Antibody Fv design against the MSP domain of Arabidopsis vesicle-associated protein 2-2

Target, the MSP domain of Arabidopsis thaliana vesicle-associated protein 2-2: LLDIQPRTLQFAVDLKKQTSCVVQLTNTTHHYVAFKVKTTSPKKYCVRPNVGVVAPKSTCEFTVIMQAFKEPPPDMVCKDKFLIQSTAVSAETTDEDITASMFSKAEGKHIEENKLRVTLV

Starting Fv, with heavy (H:) and light (L:) chains each numbered sequentially: VH: EVQLVQSGAEVKKPGSSVKVSCKASGGTFRDDYISWVRQAPGQGLEWMGGILPVVGLANYAQKFQGRVTITADESTSTAYMELSSLRSEDTAVYYCARLERTGTTSKSSVYSWGQGTLVTVSS VL: NFMLTQPHSVSESPGKTVTISCTRSSGGEFIGLFYWYQQRPGSAPTTVIYRYDKRPSGVPDRFSGSIDSSSNSASLTISGLKTEDEADYYCQSSDLFTNHAVFGGGTKLTVL

Modelled complex:
């Protein structure tokens, strides 16, 4: 449904400032596609927007903002992950209509899930 | 300002086909959703199907599956509805309705309606 | 695969308030893709409510829409009725996952 770039999010380690990474979503289909972004570490990240609808054959973006570290990570390893859920929706569907149940694997619904990993630099 | 102008009234014989046009002006036709709705005399509104002109993707109500074909021509900003194997109960006013979407955002505007096209099926 | 049921007719006096119901036959969660249309005799429909409770520009604020998930229904309320409000009113619901739509049977509003 969506082509997602990049598949690994790189964040500079900064003890004083938030850092960010932009993710591009390209809808390669003939349908409107709704998406929802989830993370294993919701307290460390702000995702803007975390839901949306991408028009057919169009591109949009979301930004992941990581909070500053309190201490330097000992080995520069981050096991945080992001999940992008996507499904085809009607032309009338807007971001206000997006709920968790929209991405349930109910009968006949095609739900795609894409995982993004995090690296620290 | 969005306006929809439909083709003129038609009289058809049973078993024939009709093709109704709906020309849109104003806005960006390719990003719209065009819906087709009919109304038999003294009856309510009945959804027939619709199309996304940007990709030519049409969908149909089950009742009309196999008899209706909805198309769009982006170069003329015109949508078409063709109904085949006409019967007397297909006598109705046929409306197009347009939902304009703006860019890549999820926001949508109000449906705008064409003036209607009377199709009369009689022997 | 659902139906929308409206009363066949309603009537009320000028200046009063009327509510027109639209009930969805069995189904899951009631969704927010819901529209109301006004149709005067000899004319094409016009939208008076979209997305269950929003008014298009130019529609008076005496028109309002609401939903009631517990009764699987939507309502159009017209306050301060005027004789010009005499028309047929149709509800429409649309599926969030496809472009399929369903119309109610329509309600004739008479303003006496």
């Amino acid at each position: 449904l969506l082509d997602i770039q990049p598949r690994t999010l790189q964040f500079a380690v900064d003890l004083k400032k938030q850092t960010s990474c932009v993710v591009q979503l390209t809808n390669t289909t003939h349908h409107y596609v709704a998406f929802k972004v989830k993370t294993t570490s919701p307290k460390k990240y702000c995702v803007r927007p975390n839901v949306g609808v991408v028009a057919p054959k169009s591109t949009c973006e979301f930004t992941v903002i990581m909070q500053a570290f309190k201490e330097p990570p000992p080995d520069m390893v981050c096991k945080d992950k992001f999940l992008i859920q996507s499904t085809a929706v009607s032309a009338e569907t807007t971001d206000e209509d997006i709920t968790a149940s929209m991405f349930s694997k109910a009968e006949g619904k095609h739900i795609e899930e894409n995982k993004l990993r995090v690296t620290l630099v | 300002e969005v306006q929809l102008v439909q083709s003129g009234a038609e009289v058809k014989k049973p078993g024939s086909s009709v093709k109704v046009s709906c020309k849109a002006s104003g806005g960006t036709f390719r990003d719209d959703y065009i819906s087709w709705v009919r109304q038999a005399p003294g009856q309510g509104l009945e959804w027939m199907g619709g199309i996304l002109p940007v990709v030519g993707l049409a969908n149909y109500a089950q009742k009309f599956q196999g008899r209706v074909t909805i198309t769009a021509d982006e170069s003329t900003s015109t949508a078409y509805m063709e109904l085949s194997s006409l019967r007397s109960e297909d006598t109705a006013v046929y409306y197009c309705a347009r939902l304009e979407r703006t860019g890549t955002t999820s926001k949508s505007s109000v449906y705008s309606w064409g003036q209607g096209t009377l199709v009369t099926v009689s022997s | 695969n659902f139906m929308l049921t409206q009363p066949h007719s309603v009537s009320e006096s000028p200046g009063k308030t009327v509510t027109i119901s639209c009930t969805r036959s069995s189904g899951g969660e009631f969704i927010g893709l819901f529209y109301w249309y006004q149709q005067r005799p000899g004319s094409a429909p016009t939208t008076v409510i979209y997305r269950y409770d929003k008014r298009p520009s130019g529609v008076p604020d005496r028109f309002s829409g609401s939903i009631d998930s517990s009764s699987n229904s939507a309502s159009l309320t017209i306050s301060g009725l005027k004789t010009e409000d005499e028309a047929d009113y149709y509800c429409q619901s649309s599926d969030l996952f496809t472009n399929h739509a369903v119309f109610g049977g329509g309600t004739k509003l008479t303003v006496l």

All structures and binding outcomes here are computational predictions, and none has been measured.

1. Combining H:L52I, L:E29K, L:D95E and L:L96I gives a poorer predicted binder than the starting design. At the start, H:Leu52 rests against target Tyr32. In CDR-L3, the backbones of L:Asp95 and L:Leu96 hydrogen-bond to target Ser90, and the leucine also lies against target Thr93 and Asp97. The variant has no reliable docked position, so its new contacts are unknown and no single change can be blamed.

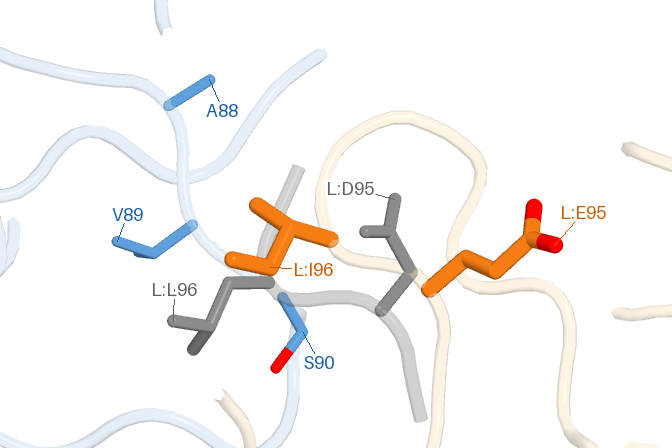
L:L96I and L:D95E near target Ala88, Val89 and Ser90, with the old binder laid onto the new pose, old side chains in gray, new ones in orange and target residues in blue. In every panel, a dashed line is a polar contact in that particular model; the text follows the consensus of the predictions, so the two can differ.

2. With H:R101I, H:K107H, L:R51N and L:L96Q, the Fv is far less likely to bind, by the model, than the starting design. H:Lys107 originally forms a salt bridge with target Glu96, and L:Arg51 pairs with both Glu96 and Asp97. H:Arg101 hydrogen-bonds to the target backbone at Ala91 and Thr93. The variant cannot be placed with confidence. Removing three positive charges beside an acidic stretch is a plausible cause, though their separate effects are unknown.

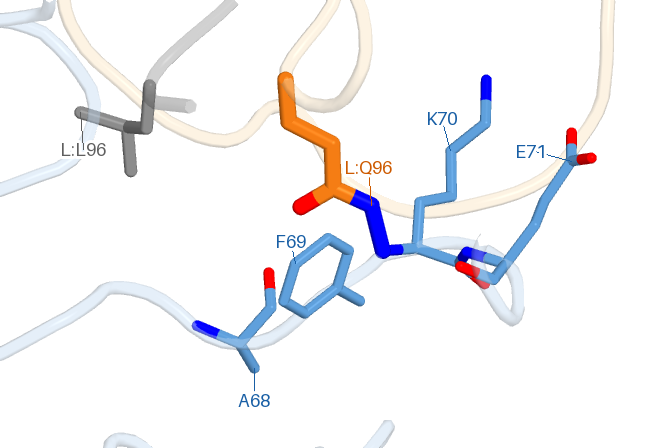
L:L96Q with target Ala68, Phe69, Lys70 and Glu71, the old binder overlaid on the new pose.

3. The single change L:K54N leaves predicted binding about the same. This CDR-L2 lysine only grazes target Glu96, and the asparagine has no lasting contact, which suggests that this peripheral charge contributes little. Some heavy-chain contacts shift without net benefit, and the starting design remains the best design so far.

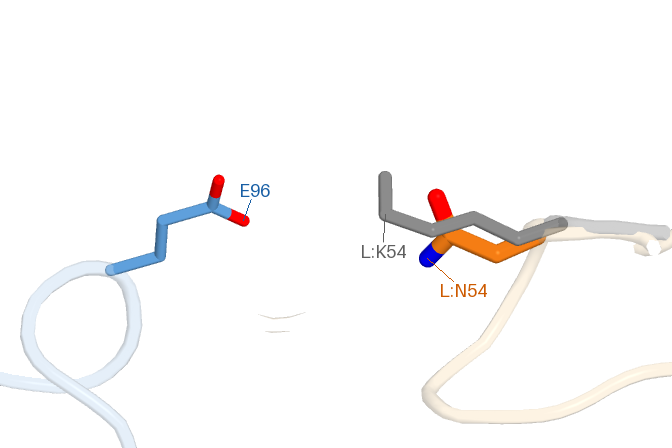
L:K54N beside target Glu96.

4. On its own, L:L96I makes a better predicted binder. Isoleucine keeps the backbone hydrogen bonds to target Ser90 and Thr93 and the packing against Thr93 and Asp97, and it also reaches Met102. Branching closer to the backbone probably fits this hydrophobic contact better. The same change is in variant 1, so a losing combination can conceal a useful substitution. L:Ile96 is carried forward.

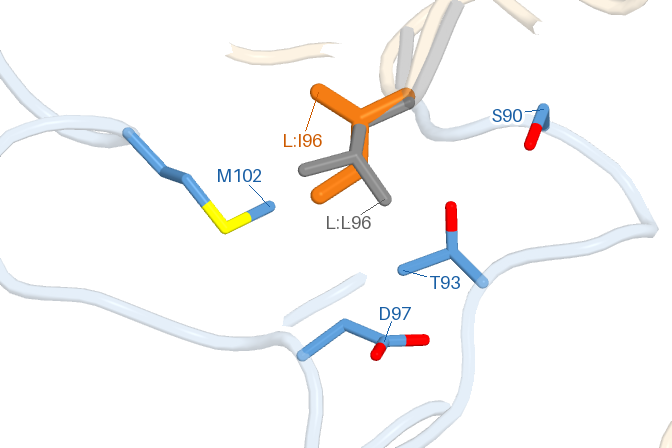
L:L96I among target Ser90, Thr93, Asp97 and Met102.

5. Adding H:S109P, H:Y111I, L:D95E and L:F97Y produces a much poorer predicted binder. In the best design so far, H:Tyr111 both hydrogen-bonds to target Glu92 and lies against it, while L:Phe97 contacts target Met102 and Lys109. No dependable pose emerges for the variant. Isoleucine cannot replace the tyrosine's hydrogen bond, and proline may distort CDR-H3, but neither effect is tested alone.

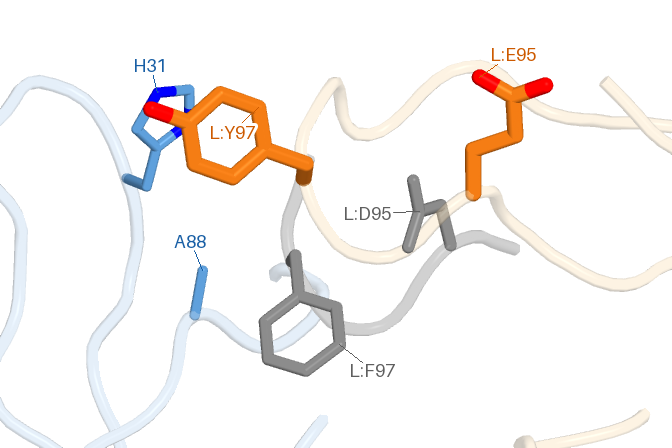
L:F97Y and L:D95E with target His31 and Ala88, the old binder overlaid on the new pose.

6. L:T98S makes the design less likely to bind, by the model. Threonine and serine both merely brush target Ser90, so the direct contact does not explain the result. Elsewhere, a few contacts appear, but hydrogen bonds are lost from L:Tyr35 to target Glu92 and from L:Asp95 to target Ser90, as is L:Ile96 packing against target Thr93. Threonine's methyl group may help hold CDR-L3 in shape.

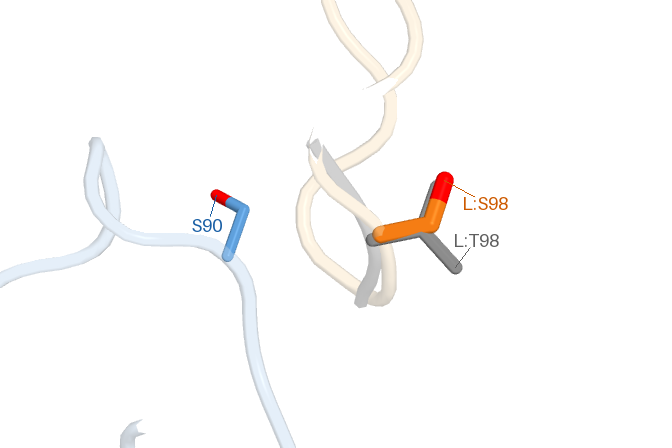
L:T98S beside target Ser90.

7. The set H:V54I, H:L57F, H:Y111P and L:E29K is a far poorer predicted binder than the best design so far. Beforehand, H:Val54 has no stable contact, H:Leu57 leans on target His30, and L:Glu29 skims target Ser101. Afterwards, the model finds no convincing arrangement. As in variant 5, the tyrosine that holds target Glu92 is removed, making H:Tyr111 the common suspect, although the bulkier CDR-H2 residues could also contribute.

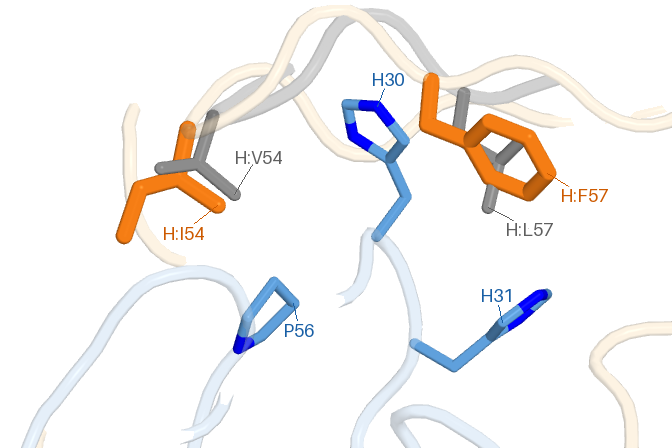
H:L57F and H:V54I near target His30, His31 and Pro56.

8. Together, H:L57T, L:I31L, L:F97Y and L:N99G make the Fv more likely to bind, by the model. L:Tyr97 retains the phenylalanine's contacts with target Ser90, Met102 and Lys109. It adds packing against Thr87 and a hydrogen bond to the Met102 backbone, presumably through its hydroxyl. L:Gly99 gives up the asparagine's hydrogen bond to the target Ala91 backbone, H:Thr57 loses the contact with target His30, and neither residue at L:31 engages the target. The tyrosine is the most evident gain, but its contribution is not isolated. All four changes are carried forward.

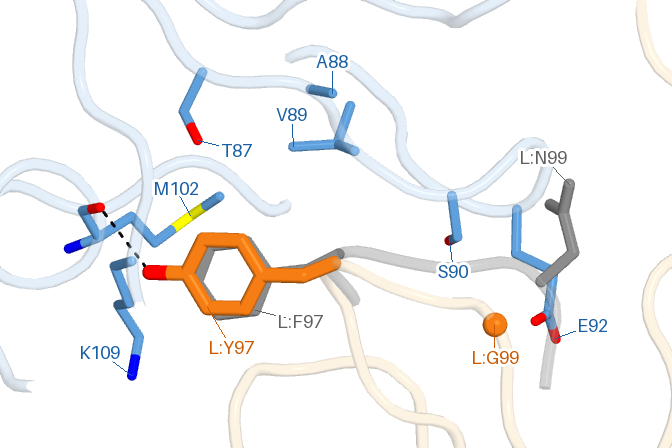
L:F97Y and L:N99G with target residues including Thr87, Ser90, Glu92, Met102 and Lys109.

9. H:S109H probably yields a poorer predicted binder. Serine scarcely reaches target Thr94, whereas histidine sits against it. Packing against target Glu92 passes from H:Tyr33 to H:Tyr111, and some further packing appears nearby. These contacts do not explain the apparent decline, and the serine stays.

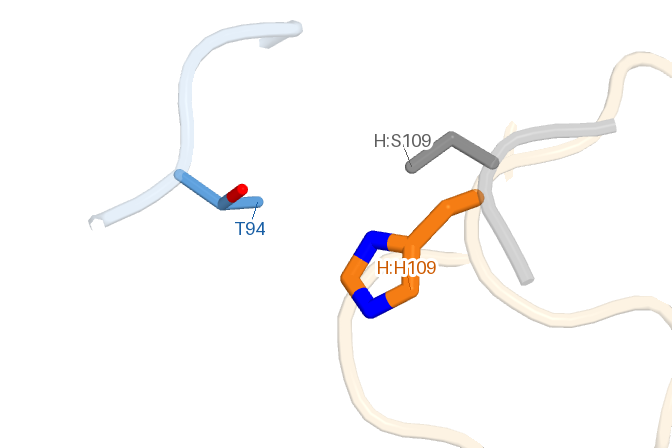
H:S109H beside target Thr94.

10. A variant with H:R101L, H:Y111N and L:Y97L is much less likely to bind, by the model. It replaces the arginine that bonds to the target backbone at Ala91 and Thr93, the tyrosine that bonds to Glu92, and the tyrosine that spans Thr87, Met102 and Lys109. No trustworthy pose remains. Leucine side chains cannot hydrogen-bond and asparagine has a shorter reach, so several anchors are probably lost at once.

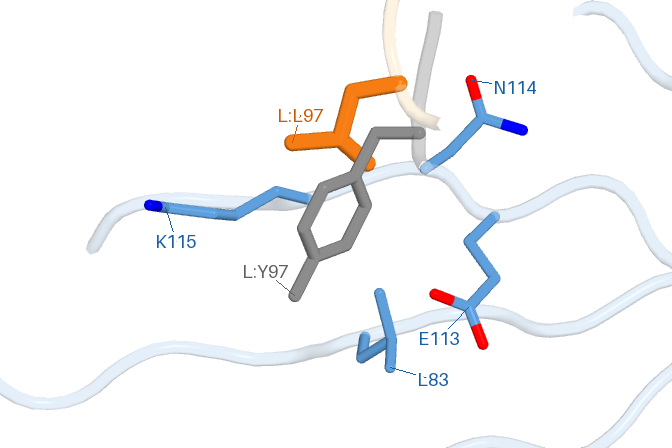
L:Y97L with target Leu83, Glu113, Asn114 and Lys115, the old binder overlaid on the new pose.

11. L:S94K alone gives a far poorer predicted binder. L:Ser94 hydrogen-bonds to target Glu92, and with lysine the complex is no longer modelled confidently. Although lysine complements glutamate in charge, the space around Glu92 is already lined by binder side chains. The likely reason is that a small hydroxyl fits here and a long side chain does not.

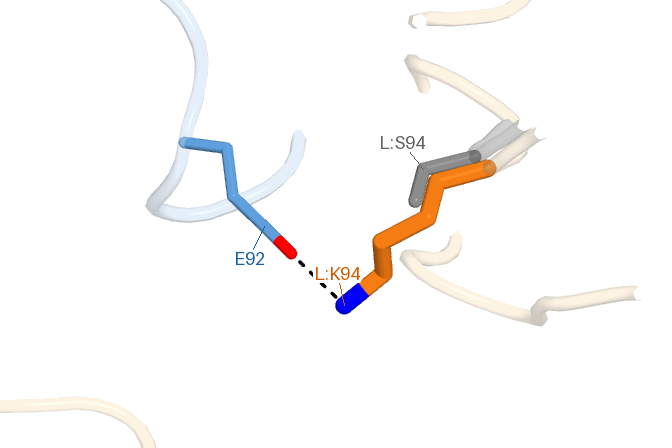
L:S94K with target Glu92.

12. Introducing H:R101K, H:T104Q, L:R51Y and L:T98N leaves the Fv far less likely to bind, by the model. In the best design so far, L:Arg51 forms salt bridges with target Glu96 and Asp97, and H:Thr104 lies along target Val53 to Ala55, bonding to the Val53 backbone. The variant's placement is too uncertain to assign contacts. Tyrosine cannot supply those salt bridges, and lysine may not reproduce the backbone hydrogen bonds of H:Arg101, but any of the four changes could matter.

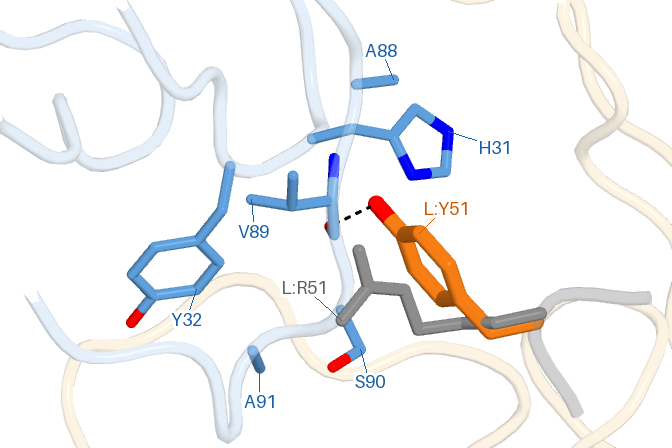
L:R51Y with target His31, Tyr32 and Ala88 to Ala91, the old binder overlaid on the new pose.

13. The changes H:G56N, L:E29K and L:L31I, the last a return to the starting residue, give a better predicted binder. None of the new residues contacts the target steadily, and the hydrogen bond from L:Glu29 to target Ser101 disappears. H:Tyr111 regains its packing against target Glu92, but the contacts otherwise explain little. A more positive binder may suit the acidic site, or the loops may settle differently. All three changes are carried forward.

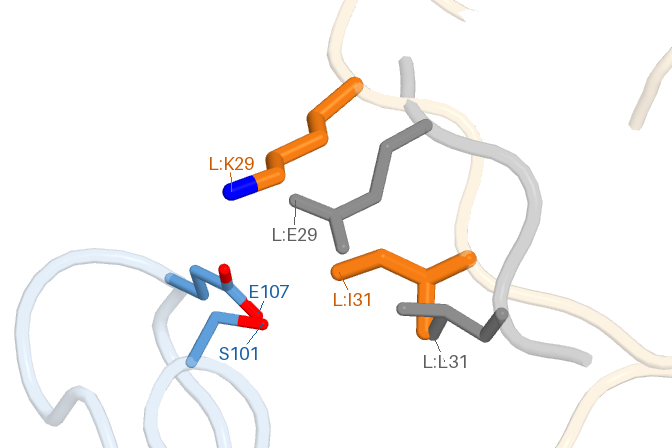
L:L31I and L:E29K near target Ser101 and Glu107.

14. With H:N56G, H:T105S, L:I96G and L:Y97H, the result is a much poorer predicted binder than the best design so far. The two heavy-chain positions have little or no target contact, whereas L:Ile96 and L:Tyr97 both press against target Met102. The variant has no reliable pose. Glycine removes a hydrophobic side chain and loosens the loop, and histidine lacks tyrosine's reach, so the CDR-L3 pair is the likelier cause.

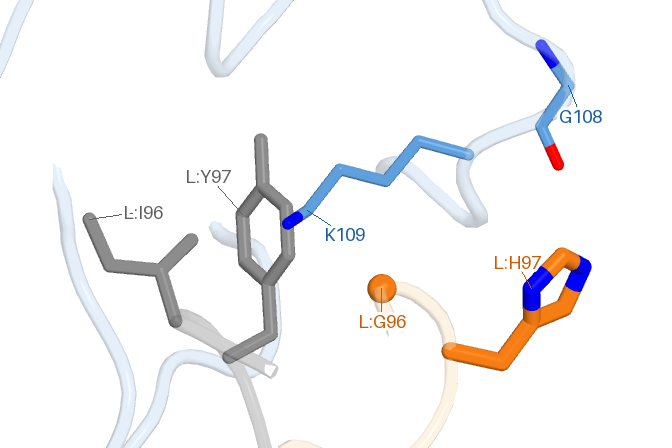
L:Y97H and L:I96G with target Gly108 and Lys109, the old binder overlaid on the new pose.

The best design overall is variant 13, which differs from the start by H:G56N, H:L57T, L:E29K, L:L96I, L:F97Y and L:N99G. It is a far better predicted binder than the starting design, and its modelled interface is moderately confident.

Final sequence: VH: EVQLVQSGAEVKKPGSSVKVSCKASGGTFRDDYISWVRQAPGQGLEWMGGILPVVNTANYAQKFQGRVTITADESTSTAYMELSSLRSEDTAVYYCARLERTGTTSKSSVYSWGQGTLVTVSS VL: NFMLTQPHSVSESPGKTVTISCTRSSGGKFIGLFYWYQQRPGSAPTTVIYRYDKRPSGVPDRFSGSIDSSSNSASLTISGLKTEDEADYYCQSSDIYTGHAVFGGGTKLTVL

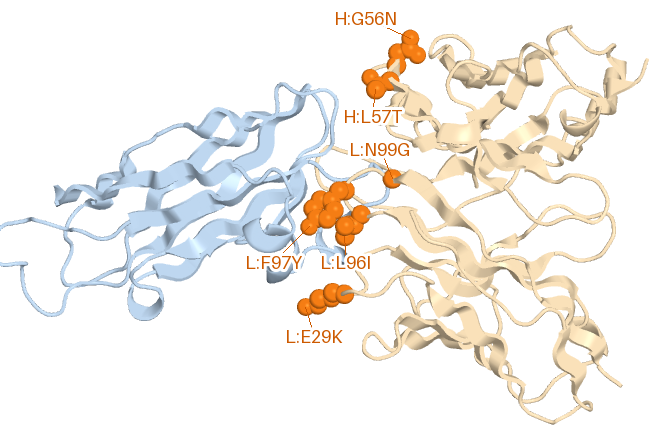
The whole final complex, with the target in pale blue, the binder in pale orange and side chains that differ from the start as orange spheres.

The predictions favor a binder that grips the target from Ser90 to Asp97 and covers Met102. Target Glu92 is held by hydroxyls from H:Tyr111, L:Tyr35 and the small L:Ser94. H:Arg101 supplies hydrogen bonds to the neighboring target backbone, while H:Lys107 and L:Arg51 supply positive charge, pairing with target Asp95 and Asp97 in the final model. In CDR-L3, the preferred residues are a branched hydrophobic isoleucine at L:96 and an aromatic tyrosine at L:97, both bonding through their backbones to target Ser90 and contacting Met102, followed by threonine at L:98.

Single changes argue against lysine at L:94, serine at L:98 and probably histidine at H:109. The predictions also disfavor replacing H:Arg101, H:Tyr111 or L:Arg51, or shrinking L:Ile96 and L:Tyr97, although that evidence comes only from combined changes.